# Designing a minibinder for an archaeal L7Ae family protein

The target is a ribosomal L7Ae/L30e/S12e/Gadd45 family protein from Candidatus Aenigmatarchaeota archaeon.

Target sequence: MDIIEKLPALNHTVGTNEVVKGIKAGRIDMVVFAKNCPEFLVKKIKETKSIEMYIFNGDQKNLGTRLGKPFPVALVGYENKGDHKSVIY

Starting binder sequence: SGEEEVLDILNLAKNPKDVSFTMKRLFKAYIDHKSEGREKPAKVVVKAFETGLKFLEKNKEKYGEPLEEFEKIYKKYMQ

A model of the two together, with the target as the first chain:
Amino acid sequence: MDIIEKLPALNHTVGTNEVVKGIKAGRIDMVVFAKNCPEFLVKKIKETKSIEMYIFNGDQKNLGTRLGKPFPVALVGYENKGDHKSVIY
Amino acid sequence: SGEEEVLDILNLAKNPKDVSFTMKRLFKAYIDHKSEGREKPAKVVVKAFETGLKFLEKNKEKYGEPLEEFEKIYKKYMQ
Repeated sequence: MDIIEKLPALNHTVGTNEVVKGIKAGRIDMVVFAKNCPEFLVKKIKETKSIEMYIFNGDQKNLGTRLGKPFPVALVGYENKGDHKSVIY
Repeated sequence: SGEEEVLDILNLAKNPKDVSFTMKRLFKAYIDHKSEGREKPAKVVVKAFETGLKFLEKNKEKYGEPLEEFEKIYKKYMQ
């Protein structure tokens, strides 16, 4: 998986269950993982659907902070239809 | 919410190691907020940690060892 320095400027979803639901519904087609995201969560996303996956160059604390959350965030989903190539910087 | 996220993760955990990693990340987040004087974020993390403990308590047969460890951490640091 490619490492990215900045998050997409797209509608995002935080919440592992909500991300999985969004993937199954076809609403979410990109996931970004924290650098220290546990493998069992990565495996859960991979087994749900084959989609674009990236690693944010920061741990769960950094990802949480970047998304405005006071708690660690292991992964985040994005609605990527029609505009994703302009948003990875 | 942090409470919902910790439950989402813990319900996907396969073994005590997955649980311990999750709870340790919450504890580290708490310590980081407290060290910087960020009381409101620290309280949000405490609520998530408490939710994790309730989950471990309901699943004591599988997660008794992590439960015991993180109950001690909670009593020492978060009360």

All structures and binding effects described here come from computer prediction, not from experiment.

## Helix 2 and the target's proline loop

What does H33Q, in binder helix 2, do to the starting design?

It makes a far poorer predicted binder. Binder H33 rests against target P70 and hydrogen-bonds to its backbone, whereas the variant has no reliable docked position. Glutamine can also donate a hydrogen bond, so the ring's shape or rigidity may matter. The starting design remains the reference, the best design so far and the one each variant is built from and compared with.

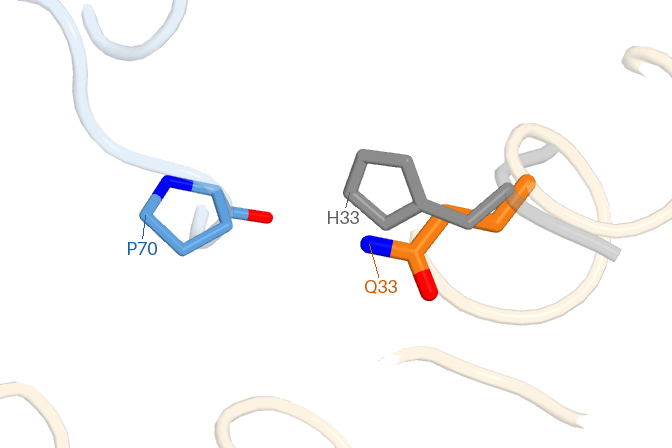
H33Q is overlaid on the starting pose near target P70, with the old side chain gray, the new one orange and target residues blue. Each close-up shows one of several predicted models, with close polar atoms joined by dashes; the description keeps to bonds found in a majority of the models.

How does K24N+A29T+P41D, spanning binder helices 2 and 3, compare?

This variant outperforms the reference in silico. Binder position 24 has no lasting target contact before or after, and T29 lies against target P72 as A29 does. Binder P41 only grazes target P70, while D41 settles against it. That closer fit may help, but the replacements arrive together and none can take the credit alone. All three carry forward into the new reference.

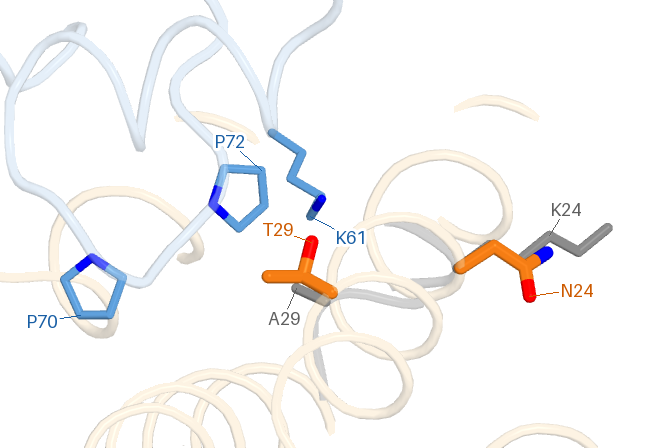
A29T and K24N are shown with target K61, P70 and P72.

What happens with D8H+A13M+D32W?

The modelled interface deteriorates sharply, and no dependable pose emerges. In the reference, binder D8 hydrogen-bonds to the backbone and side chain of target N17. Binder A13, in the loop after helix 1, touches target F40, and binder D32 forms a salt bridge with target K61. The variant removes both carboxylates and adds bulk at every changed site, leaving several possible causes.

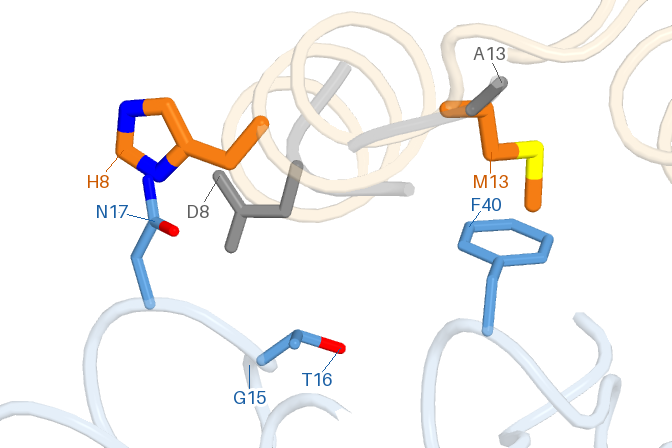
D8H and A13M are overlaid on the reference pose near target G15, T16, N17 and F40.

Does it matter if T29A restores the original residue in helix 2?

The reversal is predicted to be neutral. Either binder side chain lies against target P72, and binder H33 regains some packing on target P70. Threonine's hydroxyl and methyl thus appear dispensable, suggesting that the earlier gain owes more to K24N, P41D or both. The reference keeps T29.

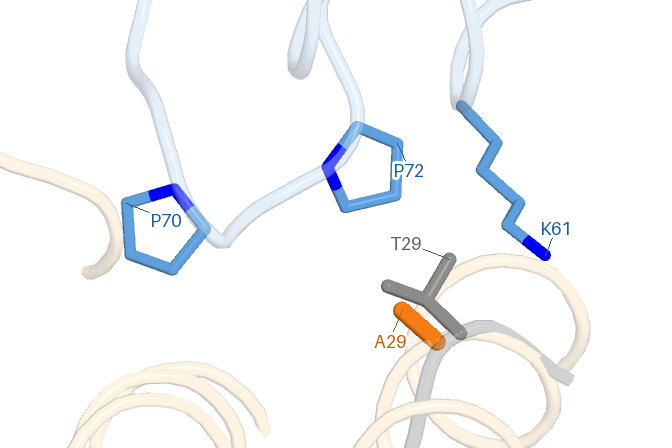
T29A is shown with target K61, P70 and P72.

## Helix 1 and the surface around T16

How does the binder fare with G2R+E5T+R25H?

It underperforms badly in silico and cannot be placed on the target with confidence. In the reference, binder E5 hydrogen-bonds to the backbone and side chain of target T16. Binder G2 just brushes target F71, and binder R25 skims target N36, Q60 and P72. Threonine probably cannot reach as far as glutamate, though the other replacements could also contribute.

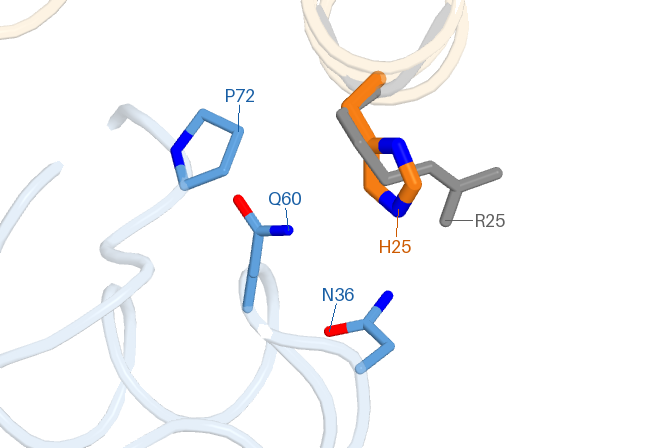
R25H is shown with target N36, Q60 and P72.

What is the effect of E5A+A13L+L26F?

The modelled interaction gets much weaker, with no trustworthy pose. Alanine cannot make binder E5's hydrogen bonds to target T16. Meanwhile, larger side chains replace binder A13, against target F40, and binder L26, against target P72. Lost polar contacts and crowding are both plausible, and this variant cannot separate them.

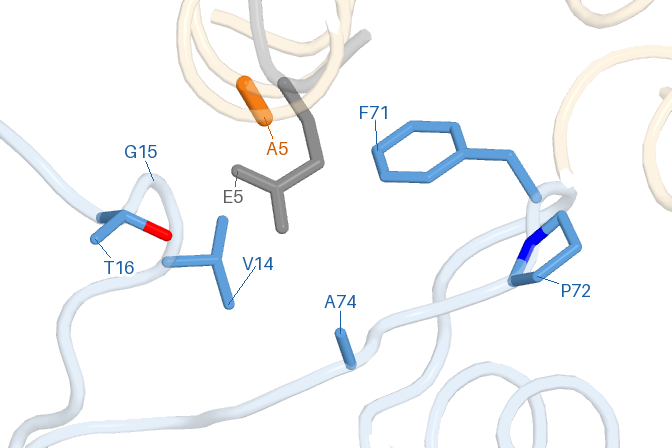
E5A is shown with nearby target residues, including G15, T16, F71 and P72.

What about L12F alone, in helix 1?

It gives a poorer predicted binder. Binder L12 nestles against target F40, L41 and K44, and phenylalanine keeps those partners while reaching target T16 too. However, binder E5 loses its hydrogen bonds to T16 and lies against target F71 instead, and binder D8 loses its bond to the side chain of target N17. The larger ring seems to disturb the neighbouring polar contacts, at a cost its extra packing does not repay.

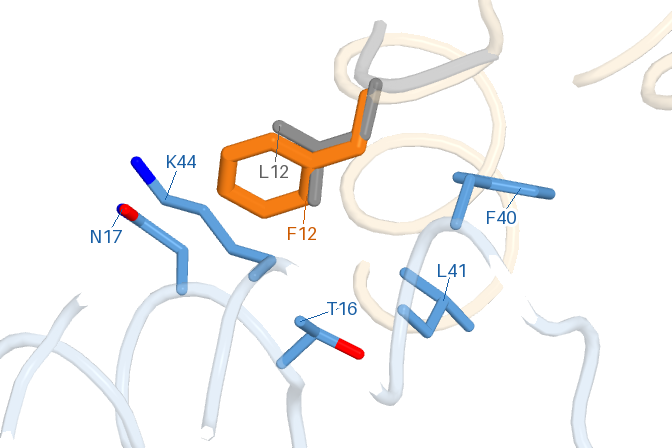
L12F is shown with target T16, N17, F40, L41 and K44.

## The P70 and F40 sides of the site

How does V44W, in binder helix 3, affect the prediction?

It is predicted to be strongly deleterious. Binder V44 sits against target P70, a compact nonpolar pairing, but with tryptophan the complex has no well-defined arrangement. Both side chains are hydrophobic, so size is the likely problem: the indole may not fit where valine does.

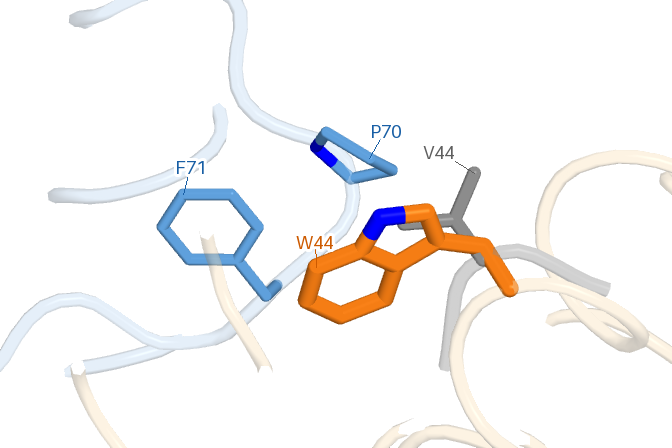
V44W is shown with target P70 and F71.

What follows from replacing three binder aspartates in D8V+D18N+D32Y?

The result is a much poorer predicted binder, without a convincing pose. Valine cannot reproduce the side-chain hydrogen bonds from binder D8 to target N17, and tyrosine lacks the charge that pairs binder D32 with target K61. Binder D18, which lies against target F40, keeps roughly its shape but loses its charge. Which loss matters most is unresolved.

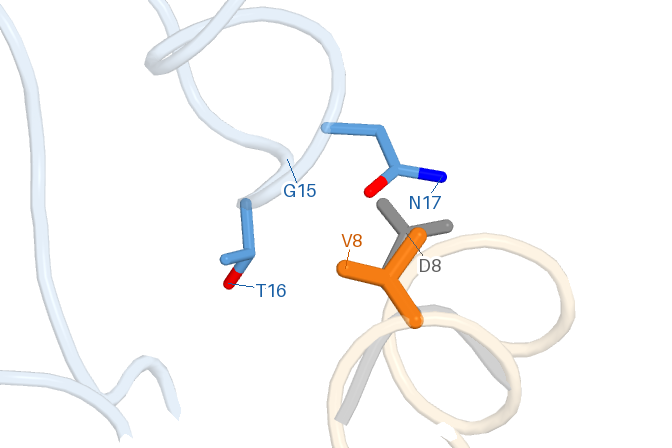
D8V is overlaid on the reference pose near target G15, T16 and N17.

What does A13M do on its own?

The modelled interface deteriorates severely. Binder A13 presents only a methyl group to target F40, and with methionine no reliable pose remains. This suggests a space too tight for a long side chain, even a flexible, nonpolar one. A13M could by itself account for the outcome of D8H+A13M+D32W, so that variant says little about its other replacements.

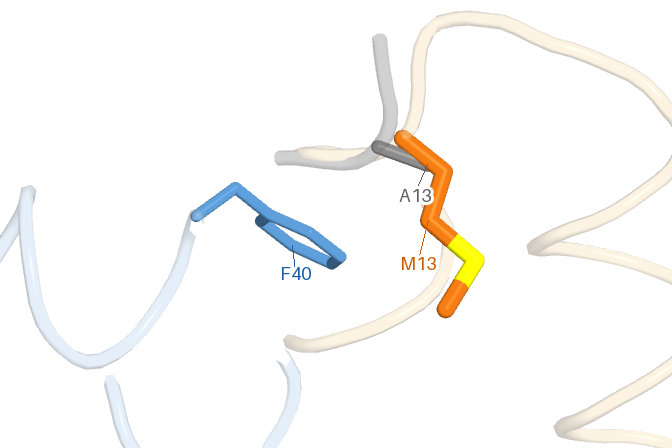
A13M is shown with target F40.

How does A13N+T29Y+V45I perform?

It underperforms the reference by a wide margin in silico, and its placement is uncertain. In the reference, binder A13 meets target F40, binder T29 meets target P72, and binder V45 in helix 3 lightly touches target P70 and F71. Every replacement adds volume, so crowding is possible on either side of the site.

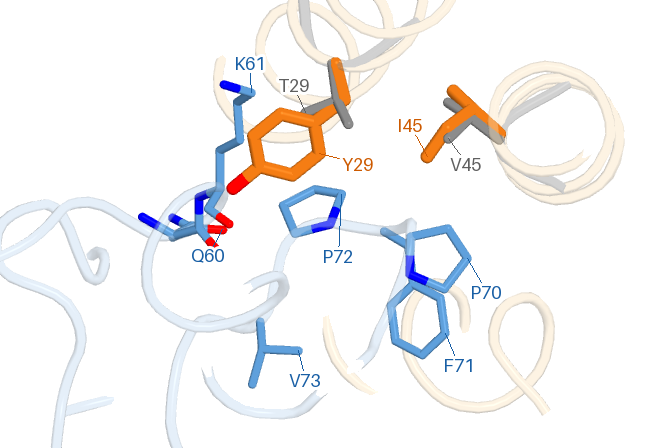
T29Y and V45I are overlaid on the reference pose near target Q60, K61 and P70 to V73.

And what does A13N do without the other two?

The modelled interaction again gets much weaker, although this time a pose is retained. Binder N13 still touches target F40, but binder I9 loses its contact with that ring, and binder E5 loses its hydrogen bond to the side chain of target T16. Since polar asparagine and nonpolar methionine both do poorly, their shared extra bulk is the simplest explanation, perhaps shifting helix 1 out of position.

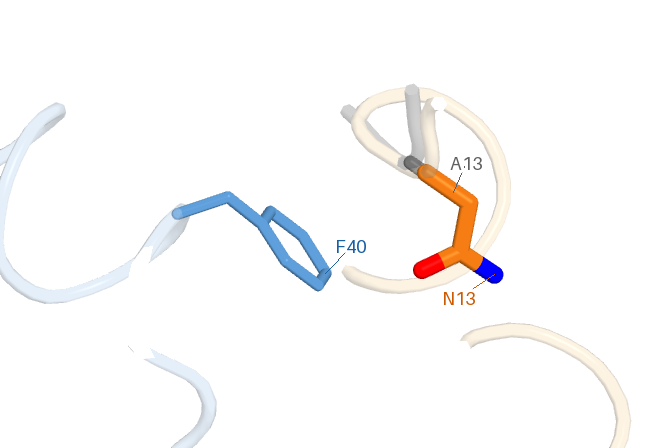
A13N is shown with target F40.

Where does E5D+L12S+L26V leave the binder?

It becomes a far poorer predicted binder, with no settled position on the target. Aspartate keeps binder E5's charge but has less reach toward target T16. Serine gives up most of the nonpolar surface that binder L12 offers target F40, L41 and K44, and valine may fall short of target P72, which binder L26 touches. Shrinking side chains can apparently be costly too, though the individual effects are unknown.

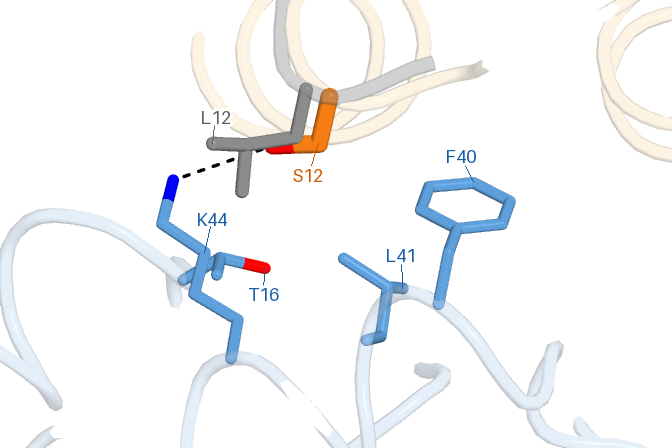
L12S is shown with target T16, F40, L41 and K44.

## Around target N36 and F71

What is the outcome of G2L+F21V+H33R?

The combination is predicted to be highly deleterious, and no credible pose is found. Binder F21 covers target N36 and P38 with an aromatic ring that valine cannot match. Arginine replaces binder H33, which hydrogen-bonds to the backbone of target P70, and leucine adds bulk at binder G2 near target F71. The H33Q result makes position 33 a suspect without clearing the others.

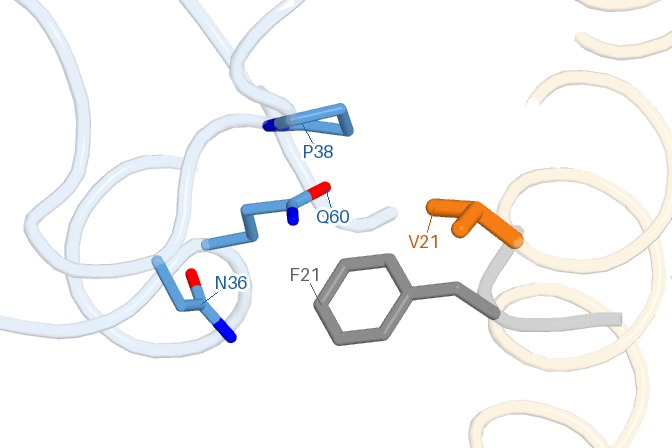
F21V is shown with target N36, P38 and Q60.

How does the single replacement V45F fare in helix 3?

It underperforms heavily in silico. Binder V45 makes only glancing contact with target P70 and F71, yet phenylalanine leaves the complex without a dependable pose. A light contact need not mean spare room: the ring may collide with the target loop or disturb the binder's own helix packing.

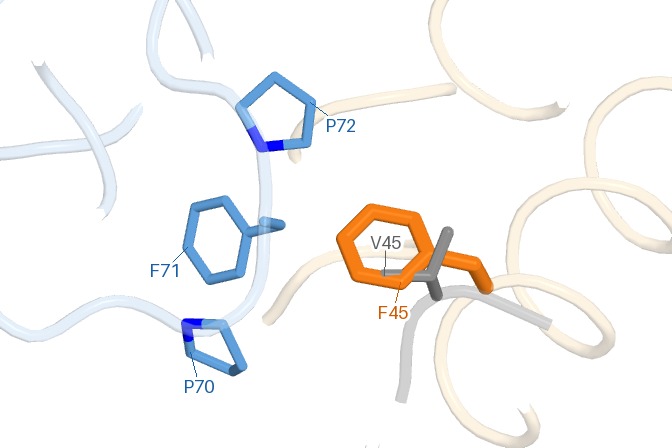
V45F is shown with target P70, F71 and P72.

What if it is combined with others, as G2V+D32E+V45F?

The modelled interface is again far worse than the reference, with no reliable docking. Glutamate preserves the charge that binder D32 directs at target K61, while valine enlarges binder position 2 near target F71. Because V45F alone is enough for such a result, neither companion can be judged, except that together they do not rescue it.

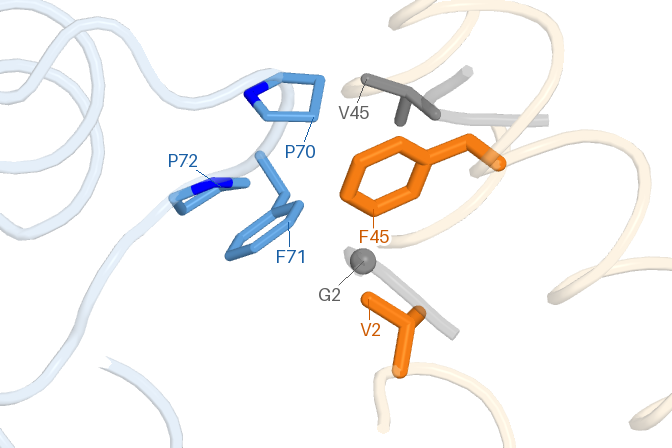
V45F and G2V are shown with target P70, F71 and P72.

What does R25Q, in helix 2, change?

The modelled interaction gets stronger. Binder R25 only skims target N36, Q60 and P72, whereas Q25 hydrogen-bonds to N36 and fits against P72. Binder H33 also gains packing on target P70, though the neutral T29A variant shows that too. The benefit therefore more likely comes from the shorter, uncharged amide, which suits an asparagine partner. R25Q joins the reference.

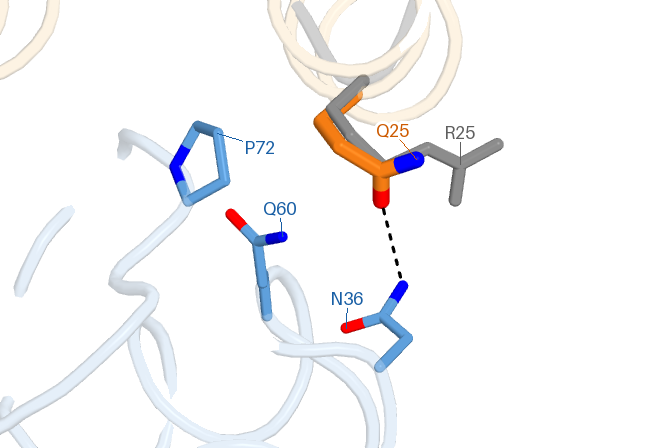
R25Q is shown with target N36, Q60 and P72.

## Helix 4 and the start of helix 1

Does I73V, in binder helix 4, make a difference?

Predicted binding is essentially unchanged. Neither isoleucine nor valine makes a persistent contact with the target, and trimming a methyl group this far from the interface appears to be tolerated. The reference keeps I73.

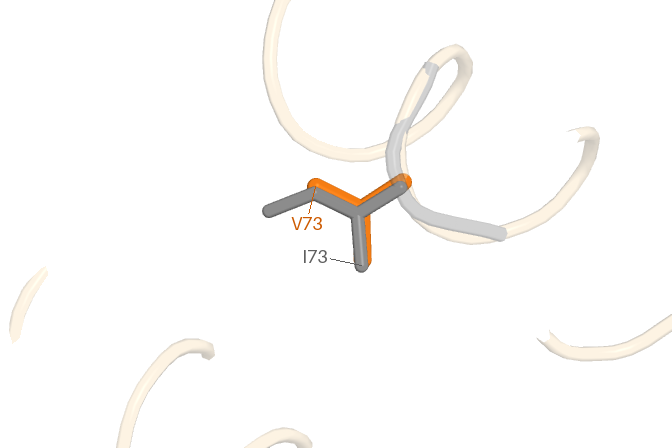
I73V is shown with no target residue close enough to draw.

What does the charge reversal E4K do in helix 1?

It is predicted to be neutral. Binder E4 has no regular target partner, while K4 forms a salt bridge with target E18. The contacts do not explain why this brings no gain, although salt bridges exposed to water often contribute little. The reference keeps E4.

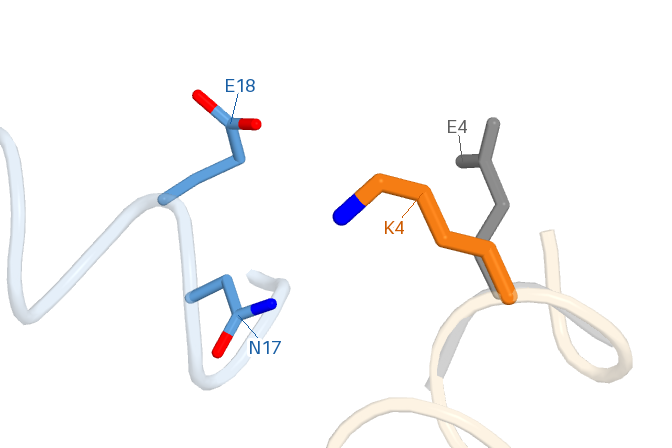
E4K is shown with target N17 and E18.

## What this target wants from a binder

The best design overall is the starting binder with K24N+R25Q+A29T+P41D. It is a better predicted binder than the start, and its interface is modelled with confidence.

Final binder sequence: SGEEEVLDILNLAKNPKDVSFTMNQLFKTYIDHKSEGREKDAKVVVKAFETGLKFLEKNKEKYGEPLEEFEKIYKKYMQ

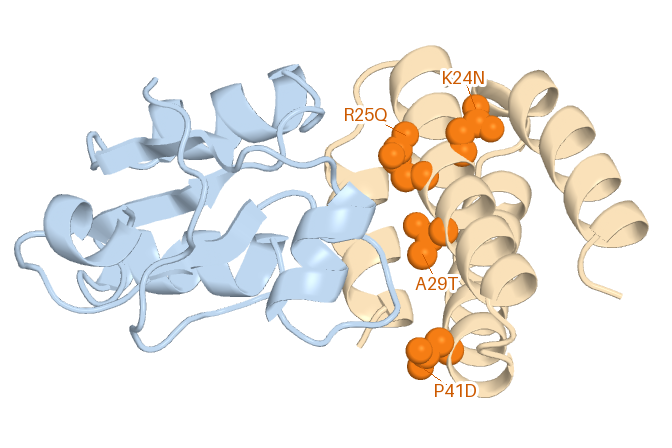
The whole final complex is shown with the target pale blue, the binder pale orange and side chains that differ from the start as orange spheres.

Along helix 1, the predictions favor hydrogen-bond acceptors, binder E5 and D8, facing target T16 and N17, next to aliphatic I9 and L12 against target F40 and L41. Binder position 13 does best as a small alanine beside F40. Binder D18 also touches F40, and aromatic F21 covers target N36 and P38.

Around the target's proline loop, the predictions favor a neutral amide at binder position 25 that bonds to target N36 and rests on P72. Binder L26 and a small residue at 29, threonine or alanine, also meet P72. Binder H33, D41 and compact V44 gather around target P70, while acidic D32 pairs with target K61. Support for binder E5, D8, D18, F21, L26, D32 and D41 comes from contacts and combined replacements, and I9 is never varied, so their individual requirements are less certain.

The predictions argue most clearly against extra bulk at binder positions 12, 13, 44 and 45, and against exchanging H33 for glutamine. They favor side chains that fit the available space and preserve neighbouring hydrogen bonds, since an added contact does not by itself make a better predicted binder.